# Shaping a minibinder against a bacterial DUF2147 protein

The target is a bacterial protein containing a DUF2147 domain. Its binding site combines several strands with neighbouring loops, offering both hydrophobic and charged side chains.

Target sequence: MFRTLLFLQLVALAVFAGDENVKGRWETFDDETGKAKSIIRLYVEKGELKGAVDSLLPWPGKSPDRVCEECSDERKGKPIRGMTVLWGMKSHGSSWEDGRILDPGNGKIYRCKLTISQDGKTLTVRGFIGFSLLGRSQQWKRVE

Starting binder: MKDIEEFIKNFNPEDVKDPKKRKKYTDKLEKFYDELKKIEDEEEREKLMAKSKEISKKLFKFV

The 63-residue binder meets this site through helices 3 and 4 and its C-terminal tail. All structures and binding effects described here are computed, not measured. Each mutant is made from the running best and compared with it.

## The C-terminal tail and the adjoining helix

Val63Asn is predicted to bind far more weakly than the running best, here the starting design. The binder's terminal valine rests against target Ile40, Val85, Pro104 and Trp140, and its backbone hydrogen-bonds to target Thr28. The mutant has no reliable pose, plausibly because a polar amide suits these nonpolar surroundings poorly.

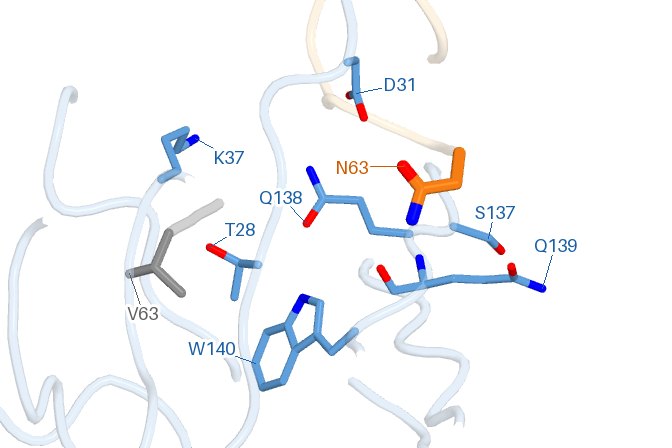
Val63Asn laid onto the earlier pose, with the old side chain gray, the new one orange, and target residues, including Thr28, Lys37 and Trp140, blue. Here and below, any dashes link polar atoms that lie close in one sampled model; the text goes by what most predictions agree on, which may be fewer bonds.

Phe62Val leaves predicted binding about unchanged. The phenylalanine contacts target Ile101, Tyr110, Gly127, Arg136 and Gln138; valine keeps only Gln138 and the backbone hydrogen bond to target Lys37. Binder Phe60 picks up packing against target Gly127 and Arg136, which may compensate. Phe62 stays.

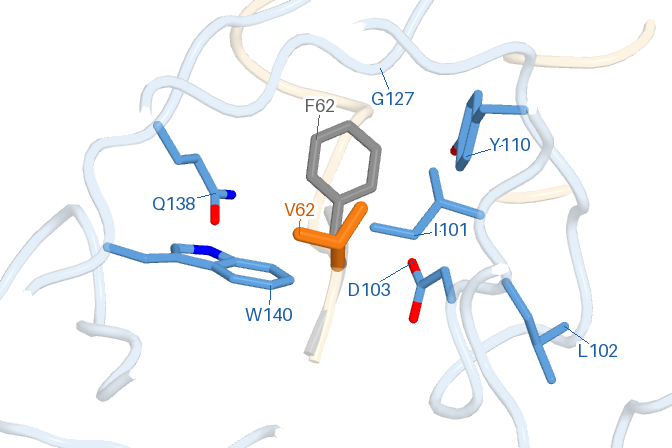
Phe62Val with target Ile101, Tyr110, Gly127 and Gln138.

Lys53Arg, on helix 4, is neutral for modelled binding. The side chain keeps its charge and trades contact with target Leu133 for Leu134, apparently an even exchange. It is not retained.

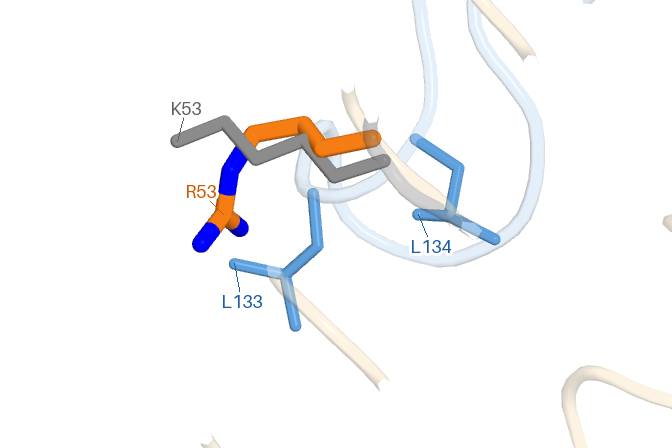
Lys53Arg beside target Leu133 and Leu134.

Val63Arg gives far weaker predicted binding than the running best, with no dependable placement on the target. Like asparagine, the long, charged arginine probably cannot substitute for valine's compact hydrophobic packing.

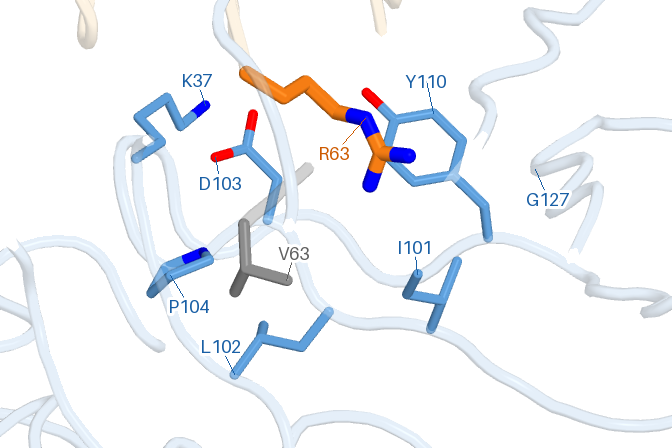
Val63Arg laid onto the earlier pose, near target Lys37, Ile101 and Pro104.

Phe62Tyr leaves computed binding essentially as it is. Tyrosine preserves most of the ring's contacts and adds hydrogen bonds to the backbone of target Gly127 and Arg136. Burying a hydroxyl costs it its bonds to water, which may cancel the gain. The starting design remains the running best.

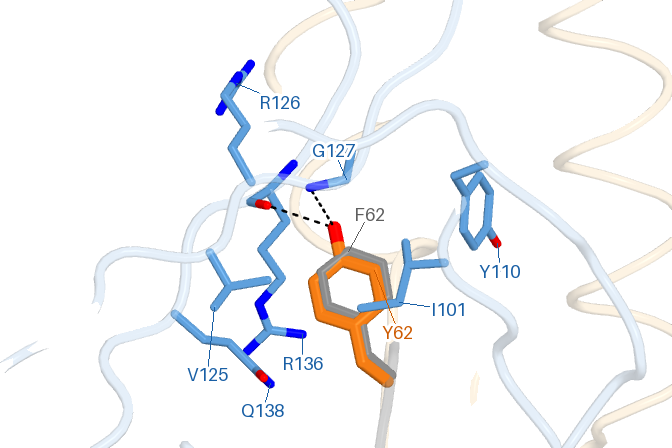
Phe62Tyr with target Tyr110, Gly127 and Arg136.

## Helix 4 and the strand bearing target Arg136

Lys57Glu is predicted to be favorable for binding and is carried forward. Both residues make the same backbone hydrogen bond to target Arg136, so the contacts do not explain the gain. Replacing a positive charge with a negative one near that arginine may help, although no salt bridge appears.

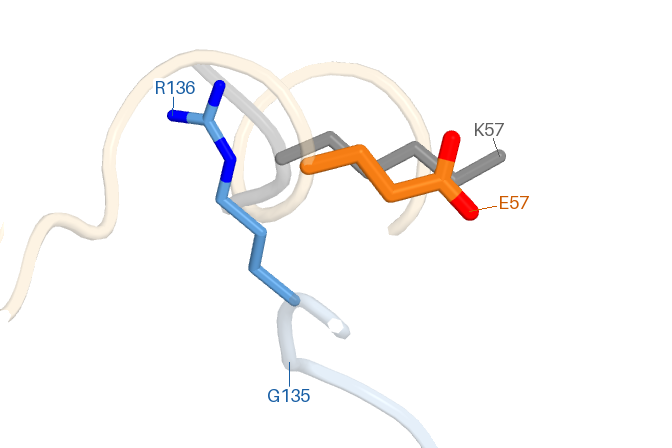
Lys57Glu beside target Gly135 and Arg136.

Ser56Leu binds far more strongly than the running best in the prediction, and takes its place. Serine touches target Leu134 and hydrogen-bonds to the backbone of target Gly135. Leucine gives up that bond but packs against both residues and reaches target Tyr110 and Ile129. Nearby, binder Tyr33 also gains contact with target Ile129, while binder Glu57 swaps its hydrogen bond to target Arg136 for packing. Covering this hydrophobic patch appears to be worth much more than the lost polar bonds.

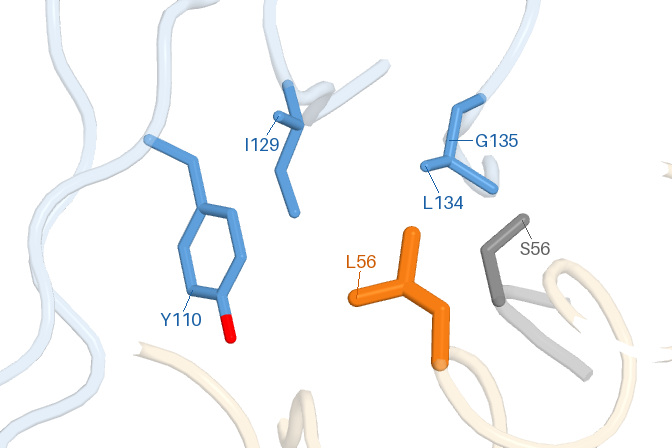
Ser56Leu among target Tyr110, Ile129, Leu134 and Gly135.

Phe62Tyr, now alongside Ser56Leu + Lys57Glu, weakens predicted binding and is discarded. Tyrosine adds hydrogen bonds to the backbone of target Val125, Gly127 and Arg136, but loses the phenylalanine's contact with target Trp140. Binder Leu29 and Tyr33 also lose touch with target Leu134 and Ile129, respectively. The same replacement was neutral earlier, so its cost seems to depend on how the rest of the binder sits.

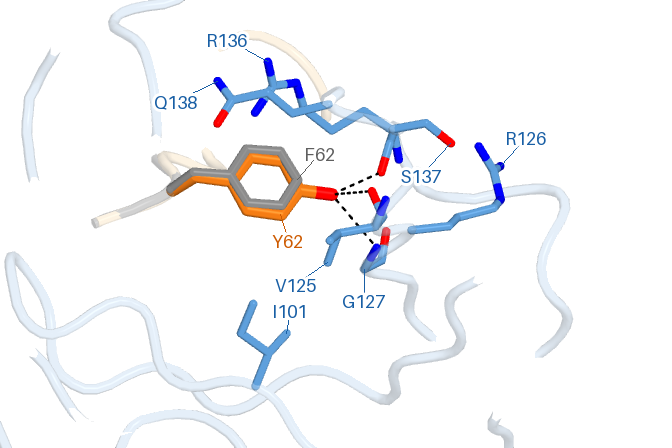
Phe62Tyr with target Val125, Gly127 and Arg136.

Lys53Glu is neutral for computed binding and is not kept. Glutamate forms a salt bridge with target Arg126 and still touches target Leu134, but loses target Leu133. Lysine, arginine and glutamate have all performed similarly here, suggesting that charge at this position matters little.

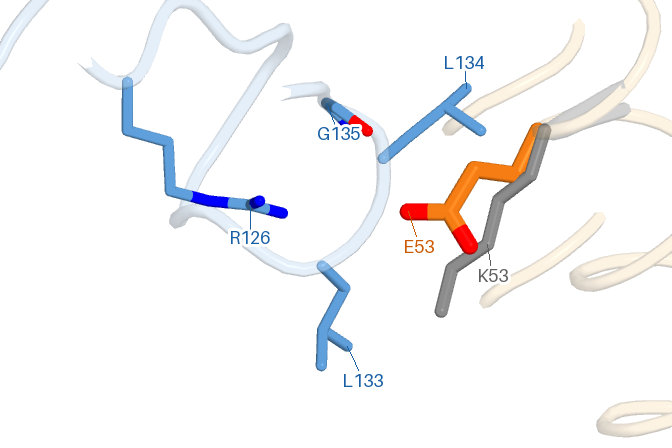
Lys53Glu with target Arg126, Leu133 and Leu134.

## Helix 3

Thr26Ala is stronger than the running best in predicted binding and is adopted. Threonine touches target Lys108 and Tyr110, whereas alanine touches only Lys108. Binder Pro19 and Lys23 gain contact with target Asn106, and Lys23 with target Gly107, although a few contacts elsewhere are lost. The smaller side chain may let the helix settle against this loop, and alanine also favors helical structure.

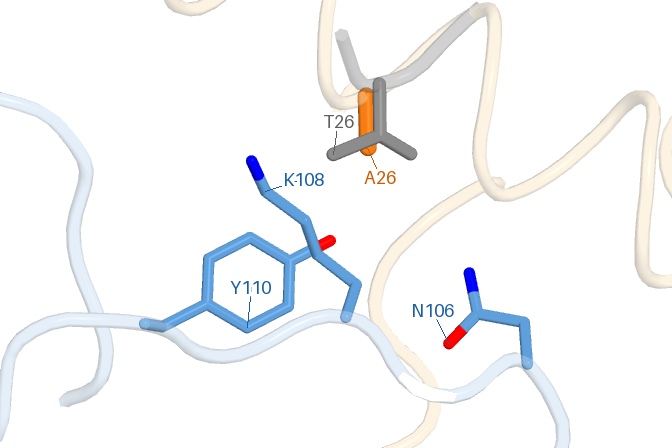
Thr26Ala near target Asn106, Lys108 and Tyr110.

Glu30Asp makes no appreciable difference to modelled binding. The shorter acid keeps both the salt bridge to target Lys108 and the contact with target Ile129. Glu30 stays.

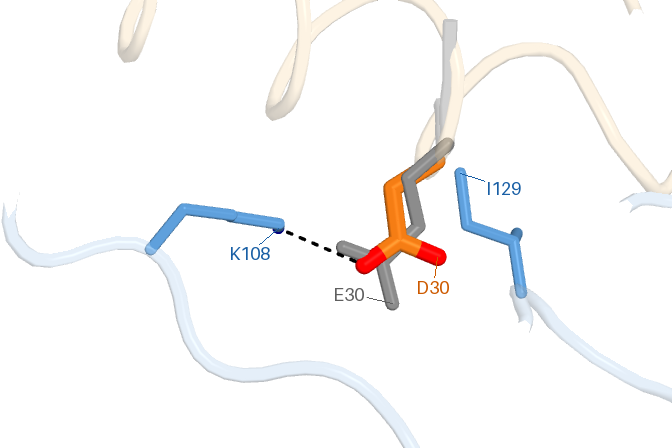
Glu30Asp with target Lys108 and Ile129.

Arg22Asp is predicted to be highly unfavorable for binding. Arginine forms a salt bridge with target Asp103 and lies against target Asn106; with aspartate, no trustworthy complex emerges. The likely cause is that a short, negative side chain removes the ion pair and puts like charges near each other.

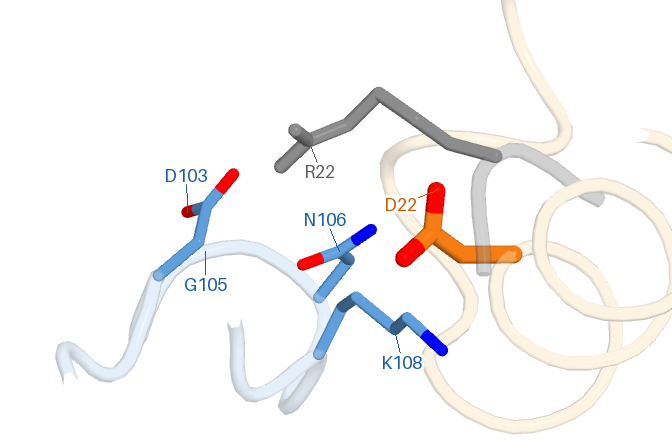
Arg22Asp laid onto the earlier pose, near target Asp103, Asn106 and Lys108.

Leu29Met is equivalent to the running best in predicted binding and is set aside. Both side chains pack against target Ile129 and Leu134, so either flexible methionine or branched leucine seems able to cover this surface.

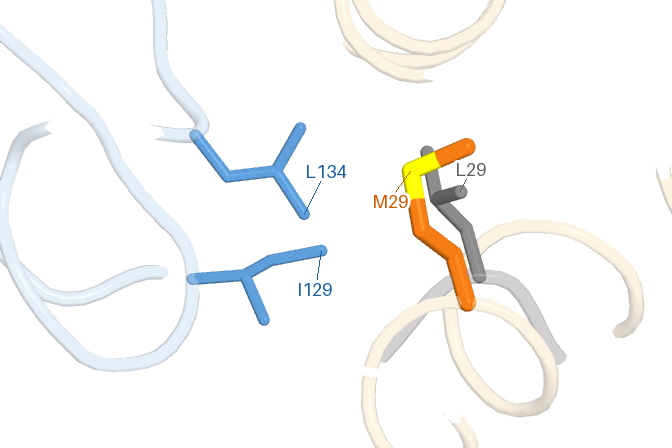
Leu29Met against target Ile129 and Leu134.

Lys20Arg leaves computed binding about the same. Either basic residue rests against target Glu70 without forming a salt bridge, and the accompanying shifts in the tail bring no net gain. Lys20 remains.

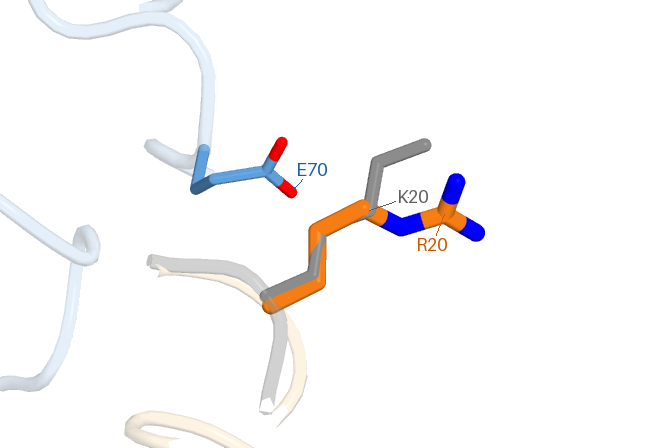
Lys20Arg beside target Glu70.

## The tail and helix contacts across the site

Phe62Ile is predicted to be strongly unfavorable for binding. In the running best, phenylalanine lies against target Val125, Arg136, Ser137 and Gln138. Isoleucine keeps only Gln138, turning instead to target Thr28 and Trp140, and binder Val63 loses contact with target Val85. Similarly branched valine was tolerated in the starting design, so branching alone is an unlikely explanation. The ring may matter more in the present interface, though the two replacements were never compared in the same background.

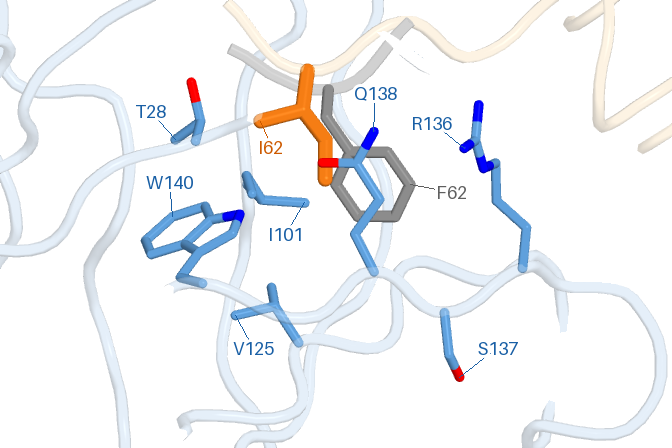
Phe62Ile with target Thr28, Val125, Arg136, Gln138 and Trp140.

Glu30Met gives predicted binding comparable to the running best and is not carried forward. Methionine gives up the salt bridge to target Lys108 but packs against target Lys108, Tyr110 and Ile129, while binder Lys23 gains a salt bridge with target Glu70. These gains may offset the loss; in any case, an acid at position 30 appears dispensable.

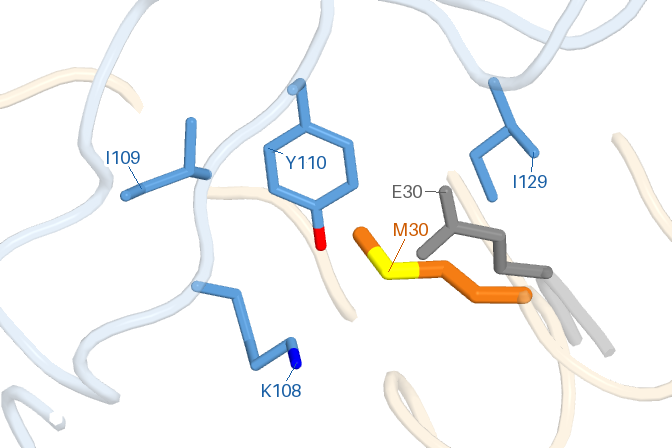
Glu30Met with target Lys108, Tyr110 and Ile129.

Leu59Tyr greatly weakens predicted binding, and the mutant cannot be placed with confidence. Leucine, on helix 4, only grazes target Asp103, Asn106 and Tyr110, so lost contacts hardly account for this. The bulkier ring may crowd the interface or disturb the packing of the binder's own helices.

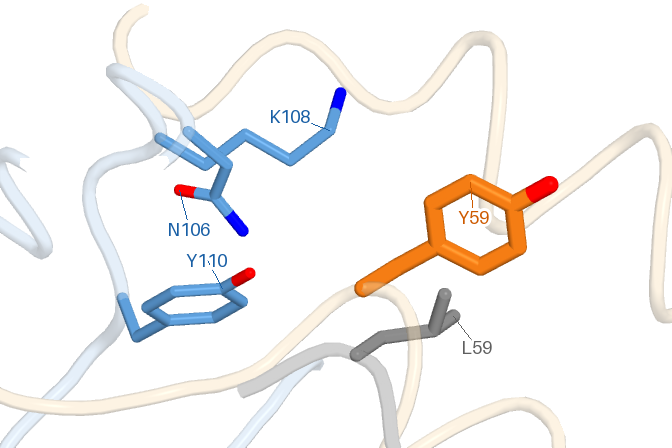
Leu59Tyr laid onto the earlier pose, near target Asn106, Lys108 and Tyr110.

## What the target wants from a binder

The best design overall is Thr26Ala + Ser56Leu + Lys57Glu. It has a confidently modelled interface and is predicted to bind far better than the starting design.

Final binder: MKDIEEFIKNFNPEDVKDPKKRKKYADKLEKFYDELKKIEDEEEREKLMAKSKEILEKLFKFV

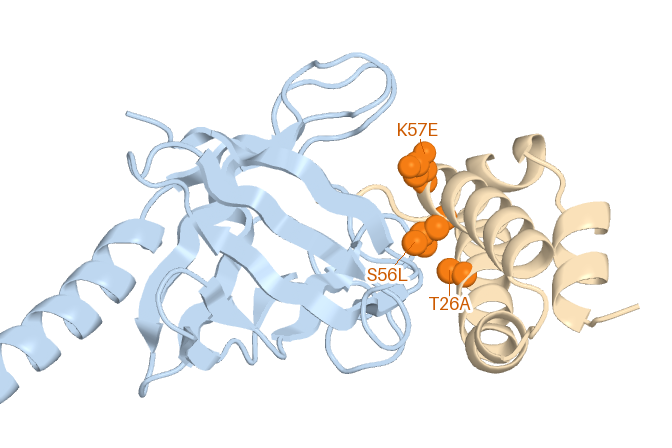
The final complex, with the target pale blue, the binder pale orange and the side chains that differ from the start as orange spheres.

The predictions favor hydrophobic coverage of target Tyr110, Ile129 and Leu134. Leucine at binder position 56 gives the largest gain, with Leu29, Tyr33 and Phe60 packing on the same patch. In the tail, they favor valine at 63, against target Ile40, Val85 and Pro104, and phenylalanine at 62, along the strand from target Arg136 to Gln138.

Around these contacts, the predictions favor arginine at binder position 22 to pair with target Asp103, glutamate over lysine at 57 near target Arg136, and a small alanine at 26. Binder positions 20 and 29 accept conservative replacements, while 30 and 53 tolerate changes of charge.

The choices to avoid are a polar or charged residue at binder position 63, an acid at 22, a bulky tyrosine at 59 and, in the improved interface, isoleucine or tyrosine at 62. Extra hydrogen bonds or salt bridges do not by themselves improve predicted binding; this site appears to reward well-fitted nonpolar packing with compatible charges around it.